# Mutating a nanobody against an XRE family regulator

The target is a DNA-binding transcriptional regulator of the XRE family from Terribacillus aidingensis.

Target sequence (possibly a single domain): MPFSYAPLWKHLIDVEETKSKMREDVGISSATLAKMGRNEYVAMEVLDKVCSHYQIPINQVIVWKEDE

Starting nanobody, numbered sequentially rather than by an antibody scheme: QVQLVESGGGSVQAGGSLRLSCAASGSTSGIVMAGWFRQAPGKEREGVAALNTRSGNTYYANSVKGRFTVSLDNAKNTVYLQMNSLKPEDTALYYCAALVPGRGTGRVRPLELYWGQGTQVTVSA

Here is the predicted structure of the unmutated complex.
């Protein structure tokens, strides 16, 4: 997968918040959260909502990761 | 560096159609997603439609499904939004957005989000 949501998971650790709490607060579906957990593409609106909720830039949510 | 320029906005009566264009220039081969957002006065910005440039998968807001179609012309590096059956509630400033990997030599590269300046769509009753 060329995407990684690792920055977001690190951010949640930093603010002491669970993925489930983030999902509820941001307003994303459990199916969408599962896609993010598998480093799958999600709609740009989801990324925008996460950035807006935490007031962080997109590069603290998702990064491009080169394949082996 | 990516520059996004929207066009095709304007005024139309309810039930009409418009096609918005988003021409991308610069390092456009790096764009991994492109899409459209809109913001009406007094409302929060909302996502309208998006396209994954690698897979071709599309995403739509429920309020526009069946009426709007997002597409890509690879030869022109242009993303389109075909808007049919327009309603007064579609009146908004429409923005193009693109998600691009940043420059770097590492295996992990930051993603950057670029925005156009917006094009106004006004739908009269």
């Amino acid at each position: 997968m060329p995407f990684s949501y690792a920055p977001l998971w690190k951010h949640l650790i930093d603010v002491e918040e669970t993925k489930s709490k983030m999902r509820e607060d941001v307003g994303i579906s459990s199916a969408t959260l599962a896609k993010m957990g598998r480093n799958e593409y999600v709609a740009m609106e989801v990324l925008d909502k996460v950035c807006s909720h935490y007031q962080i830039p997109i590069n603290q949510v998702i990064v491009w990761k080169e394949d082996e | 560096q990516v520059q996004l320029v929207e066009s095709g906005g304007g005024s139309v009566q309810a039930g009409g159609s418009l096609r918005l264009s988003c021409a991308a220039s610069g390092s456009t081969s790096g764009i991994v997603m492109a899409g459209w957002f809109r913001q009406a006065p007094g409302k929060e910005r909302e996502g309208v439609a998006a396209l994954n440039t690698r897979s071709g998968n599309t995403y739509y807001a429920n309020s526009v499904k069946g009426r709007f179609t997002v597409s890509l012309d690879n030869a022109k590096n242009t993303v389109y939004l075909q808007m049919n059956s327009l309603k007064p509630e579609d009146t908004a400033l429409y923005y193009c957005a693109a998600l691009v990997p940043g420059r770097g030599t590492g295996r992990v590269r930051p993603l950057e989000l670029y925005w156009g300046q917006g094009t106004q769509v006004t739908v009269s009753a």

Every structure and binding effect described here is computed, not measured.

## L111Q

The nanobody's L111, in CDR3, rests against target residues I62, V63 and W64. How does predicted affinity change with L111Q?

Prediction: It falls. The variant has no reliable modelled pose, so its contacts are unknown, but a polar amide is probably a poor match for this greasy patch. The starting sequence remains the working design.

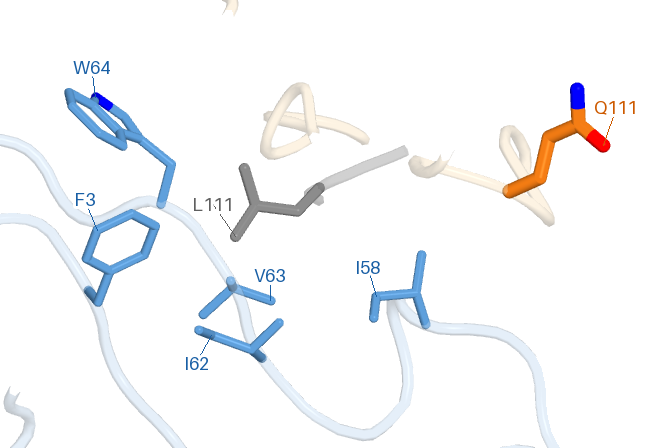
L111Q overlaid on the earlier design's pose, with the old side chain in gray, the new one in orange, and target residues F3, I58, I62, V63 and W64 in blue. These views use one predicted model apiece and draw its polar contacts as dashes; the text goes by what most predictions agree on, which may be fewer bonds.

## A50N

In CDR2, A50 touches the target's M44. If the A50N variant were built, would it outbind the working design?

Prediction: Most likely, yes. Asparagine keeps the M44 contact, reaches the target's A43, and hydrogen-bonds to Y41 and the M44 backbone. Polar bonds that alanine's methyl group cannot make plausibly explain the gain. A50N joins the working design.

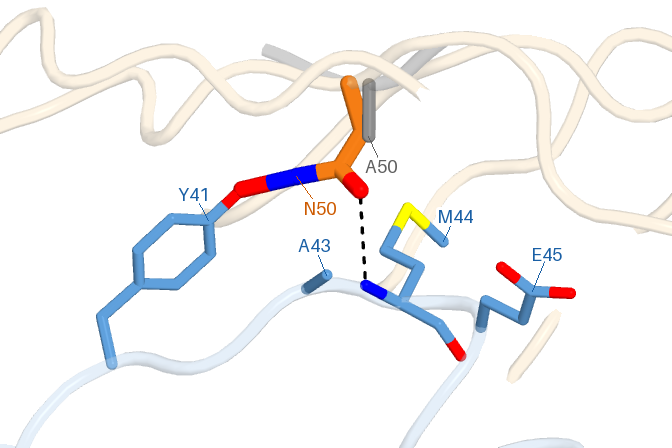
A50N with target residues Y41, A43, M44 and E45.

## G35D

G35, in CDR1, only grazes the target's M44. Could G35D give the nanobody a tighter hold?

Prediction: No, a much looser one, with no dependable pose. Aspartate likely adds bulk and charge where there is little room beside a hydrophobic methionine. Glycine stays.

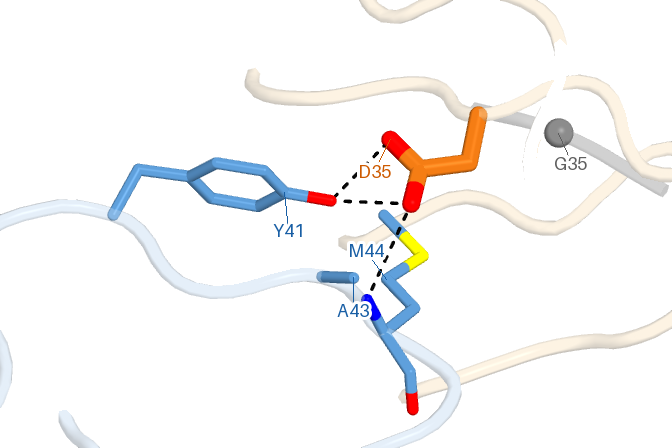
G35D with target residues Y41, A43 and M44.

## G35V and L111T

This variant changes both G35, at the edge of the target's M44, and L111, which in the working design touches the target's F3, I62, V63 and W64. What happens to predicted affinity?

Prediction: It drops sharply, and the docking becomes uncertain. Valine may crowd position 35, threonine may be too polar for position 111, or both. Neither is kept.

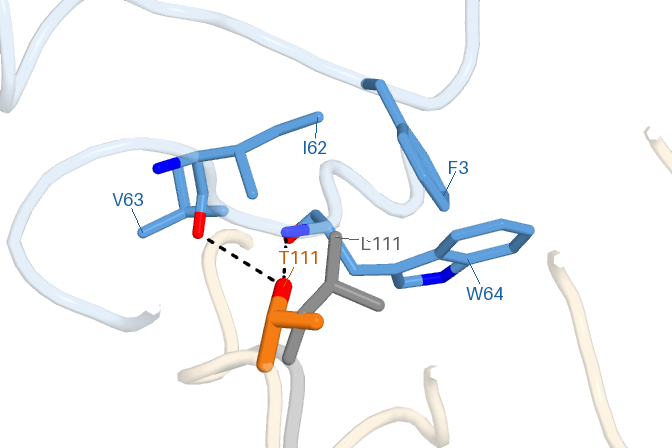
L111T, from the double variant, with target residues F3, I62, V63 and W64.

## L113F

L113, in CDR3, makes only glancing contact with the target's M44 and I58. Would an L113F variant beat the working design?

Prediction: Probably not; they would be about even. The ring settles against the target's M44, L47, D48 and I58, while the nanobody's R107 stops leaning on target E68. The gain and loss may cancel, and this variant is set aside.

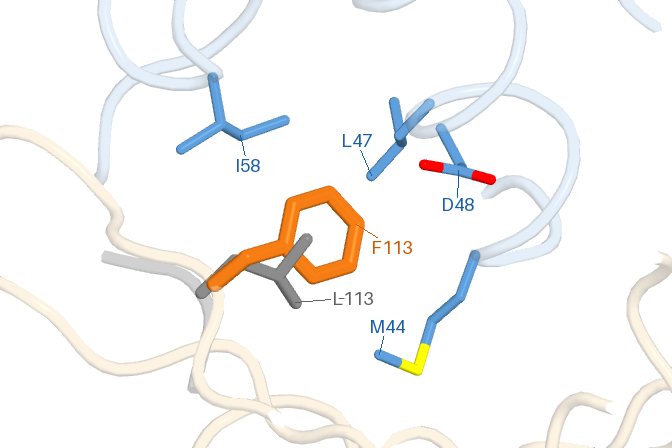
L113F with target residues M44, L47, D48 and I58.

## V108E

V108, also in CDR3, lies against the target's V63 and K65. Could V108E strengthen the grip?

Prediction: No, the grip stays similar. Glutamate keeps both contacts and adds a salt bridge to K65. Exposed salt bridges often earn little because water already stabilizes both charges, which may apply here. Valine stays.

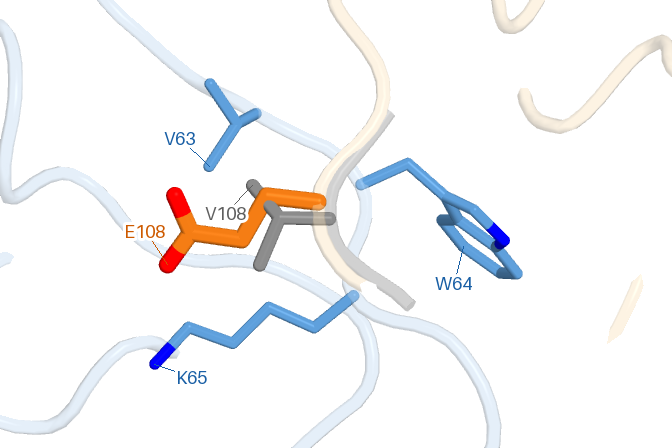
V108E with target residues V63, W64 and K65.

## L111P

The nanobody's L111 still sits against the target's F3, I62, V63 and W64. How does predicted affinity respond to L111P?

Prediction: It rises. Proline keeps I62 and W64 and trades F3 and V63 for I58 and N59. Elsewhere, the nanobody's V32 gains contact with target Y41, and its L99 with I62 and W64. Its M33 loses F3 and Y41, and N50 loses its hydrogen bond to Y41.

Unlike glutamine or threonine, proline has a nonpolar side chain, and it restricts the backbone. Following P110, it may stiffen the loop in a shape that suits this patch. L111P joins A50N in the working design.

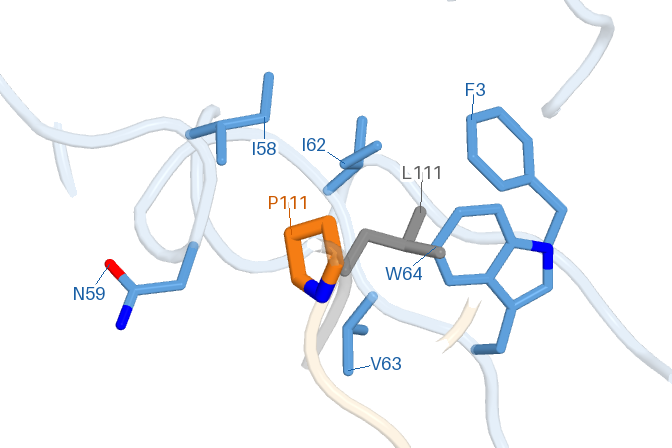
L111P with target residues F3, I58, N59, I62, V63 and W64.

## L99F and R109N

In CDR3, L99 contacts the target's I62 and W64. R109 forms a backbone-to-backbone hydrogen bond with W64 and a salt bridge with target E66. Would a variant carrying L99F and R109N bind better?

Prediction: Probably not; it would fall far short, and no trustworthy pose emerges. Phenylalanine may be too large, and asparagine cannot form the salt bridge, but their effects can't be separated. Both are discarded.

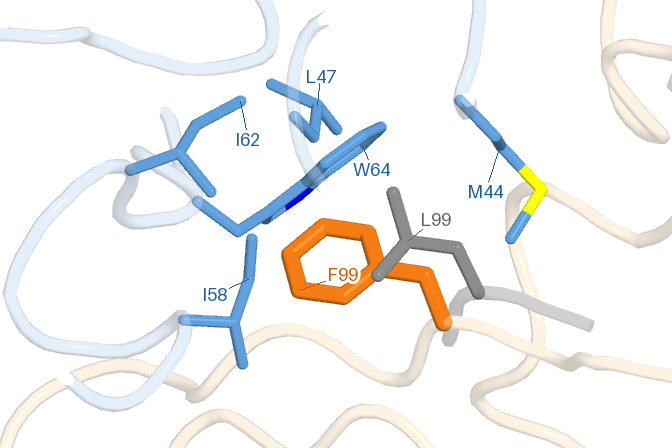
L99F, from the double variant, with target residues M44, L47, I58, I62 and W64.

## R107K

The backbone of R107, in CDR3, hydrogen-bonds to the backbone of the target's E66. Could R107K tighten the hold?

Prediction: No, the hold is much the same. Lysine preserves both the bond and the positive charge, and a main-chain interaction is presumably indifferent to so mild a swap. Arginine stays.

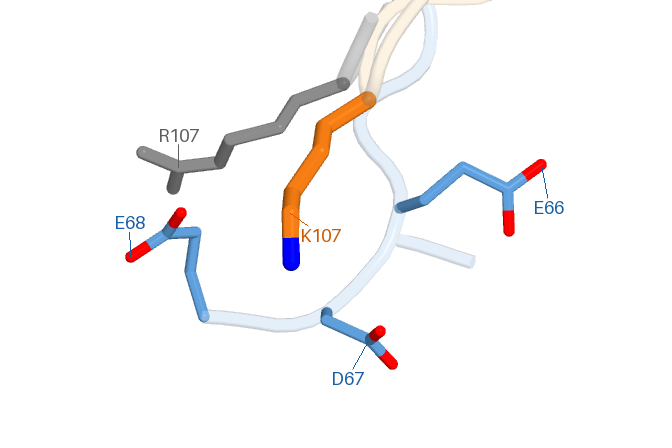
R107K with target residues E66, D67 and E68.

## N50I and V100Y

The nanobody's N50 touches the target's M44 and hydrogen-bonds to its backbone, while V100 in CDR3 just brushes target W64. What do N50I and V100Y together do to predicted affinity?

Prediction: It falls steeply, leaving no credible pose. Isoleucine cannot make the side-chain hydrogen bond, and tyrosine adds considerable bulk near W64. Either could be responsible, and neither carries forward.

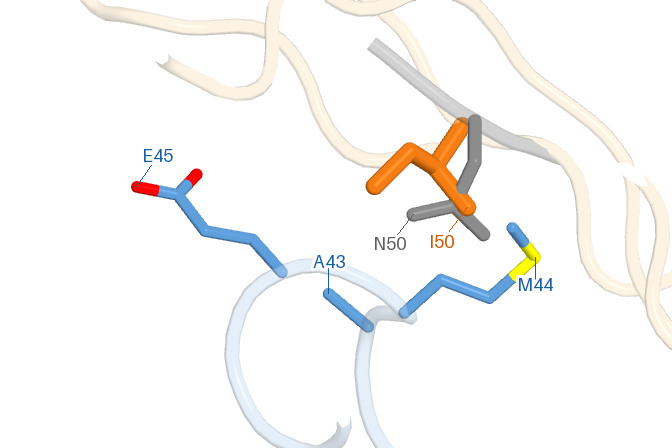
N50I, from the double variant, with target residues A43, M44 and E45.

## A98P

A98, at the base of CDR3, has marginal contact with the target's M44. If built, would A98P outperform the working design?

Prediction: Probably not; it would trail by a wide margin, with no settled pose. Proline lacks a backbone NH and may disrupt the strand leading into CDR3. Alanine stays.

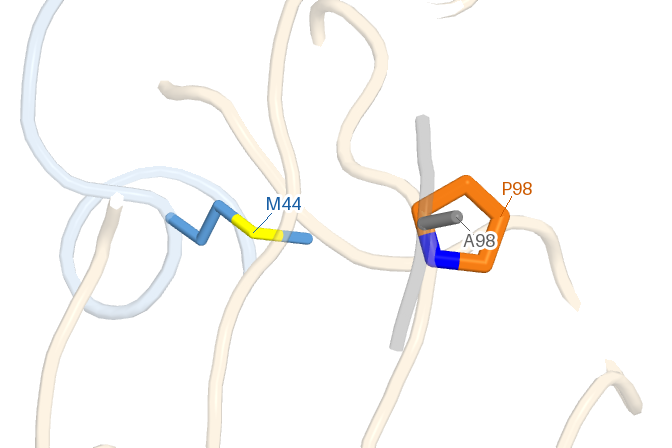
A98P overlaid on the earlier design's pose, with target residue M44.

## N50D

The nanobody's N50 meets the target's M44 through packing and a hydrogen bond to its backbone. Could N50D give a firmer hold?

Prediction: No, a looser one. Aspartate keeps both interactions, and the nanobody's L113 gains contact with target I58. However, the nanobody's V32 loses target Y41, and its Y59 loses both V42 and a hydrogen bond to the Y41 backbone. A negative charge near the target's E45 may unsettle this region in a way the neutral amide does not. Asparagine stays.

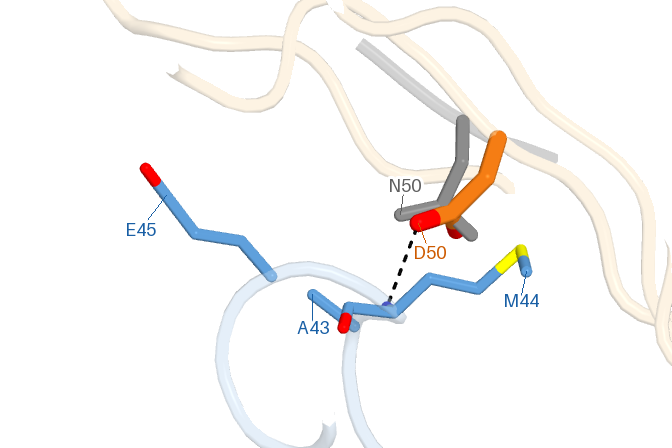
N50D with target residues A43, M44 and E45.

## L99V and L113F

The nanobody's L99 rests on the target's I62 and W64, while L113 skims M44. How does predicted affinity change with L99V and L113F together?

Prediction: It rises. V99 keeps W64 but releases I62, and F113 contacts the target's M44, D48 and I58. The nanobody's M33 picks up target F3, Y41 and L47, while its P101 loses M1 and W64.

Shrinking one side chain while enlarging another may let the hydrophobic surfaces fit more closely. L113F alone was neutral, but that was before L111P, and L99V has no solo test, so the credit belongs to the pair. Both enter the working design.

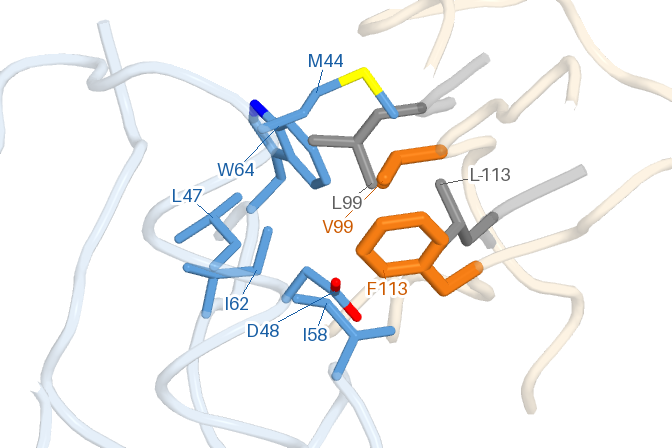
L99V and L113F with target residues M44, L47, D48, I58, I62 and W64.

## M33T

M33, in CDR1, now nestles among the target's F3, Y41, M44, L47 and W64. Would an M33T variant outbind the working design?

Prediction: Probably not; it would be far weaker. Threonine reaches only M44, and the nanobody's R54 loses contact with target Y41. A short, polar side chain likely leaves a gap in the hydrophobic pocket that flexible methionine fills. Methionine stays.

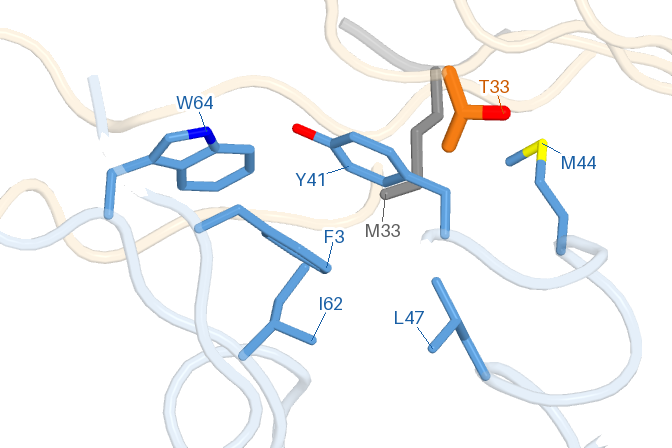
M33T with target residues F3, Y41, M44, L47, I62 and W64.

## G102E

G102, in CDR3, has no consistent contact with the target. Could G102E improve the grip?

Prediction: No, the grip stays about the same. Glutamate finds no lasting partner either, though the nanobody's V99 gains contact with target I58. The new side chain probably sits in solvent. Glycine stays.

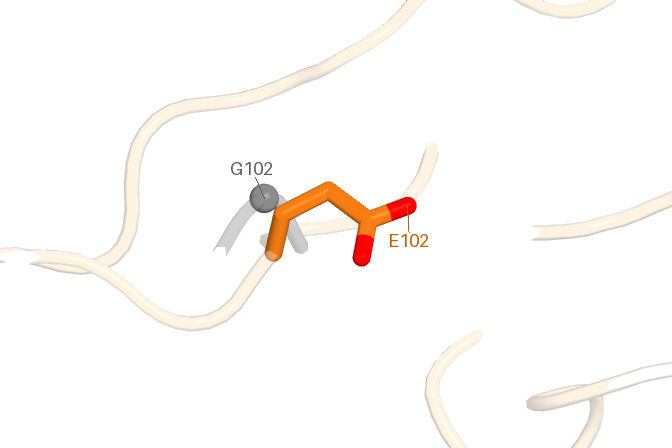
G102E, with no target residue close enough to draw.

## M33T and V108E

The nanobody's M33 contacts the target's F3, Y41, M44, L47 and W64, while V108 now only lightly touches V63 and W64. Where does predicted affinity go with M33T plus V108E?

Prediction: It falls a long way. T33 again retains only M44, and E108 lies against V63 without a salt bridge. New contacts from the nanobody's P101 to target W64, and from F113 to L47, do not compensate. M33T is the likely cause, since it does similar damage alone. Neither mutation is kept.

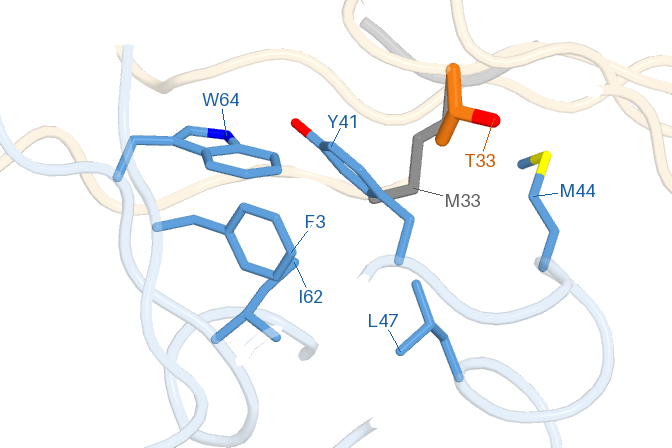
M33T, from the double variant, with target residues F3, Y41, M44, L47, I62 and W64.

## E112K

E112, in CDR3, makes slight contact with the target's I58. If the E112K variant were built, would it beat the working design?

Prediction: Probably not; it would fall short. Lysine touches I58 just as lightly, and the nanobody's F113 gains contact with target L47. The contacts don't explain the decline. Glutamate stays.

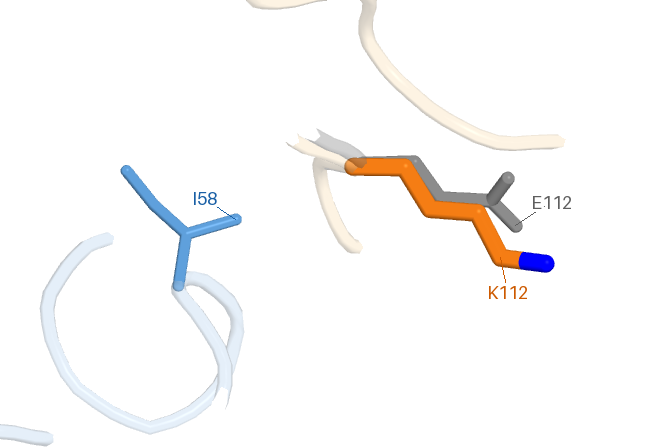
E112K with target residue I58.

## The resulting design

The best design carries A50N, L99V, L111P and L113F. It is predicted to bind far better than the starting nanobody, and its modelled interface is high-confidence.

Final sequence: QVQLVESGGGSVQAGGSLRLSCAASGSTSGIVMAGWFRQAPGKEREGVANLNTRSGNTYYANSVKGRFTVSLDNAKNTVYLQMNSLKPEDTALYYCAAVVPGRGTGRVRPPEFYWGQGTQVTVSA

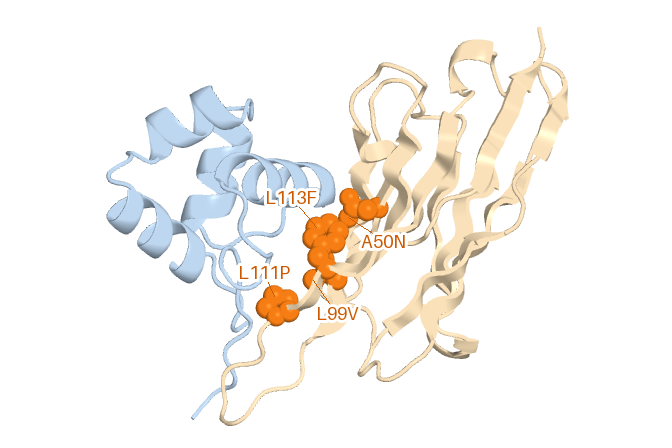
The whole final complex, with the target in pale blue, the nanobody in pale orange and side chains that differ from the start as orange spheres.

## What this target wants from a binder

The predictions favor well-fitted nonpolar side chains across the target's M44, L47, I58, I62 and W64. On the nanobody, that means a long, flexible methionine at 33, proline at 111, and a compact valine at 99 paired with phenylalanine at 113. V32 helps cover target W64, and framework F37 helps cover M44.

Around that core, they favor a neutral amide at nanobody position 50, hydrogen-bonded to the target's M44 backbone. The modelled complex also uses the nanobody's N52, R54, S55 and Y59 around target Y41, salt bridges from its R45 to D48 and R109 to E66, and a backbone bond from R109 to W64. These are sensible to preserve, though none is tested in isolation.

The predictions argue against shortening M33 to threonine, placing aspartate at 35 or 50, glutamine at 111, proline at 98 or lysine at 112. Valine at 35, isoleucine at 50, phenylalanine at 99, tyrosine at 100, asparagine at 109 and threonine at 111 are suspect, but appear only in pairs. The swaps at 102, 107 and 108 make little predicted difference alone, even when one adds a salt bridge. For this target, the modelled fit of the core counts for more than extra charges at the rim.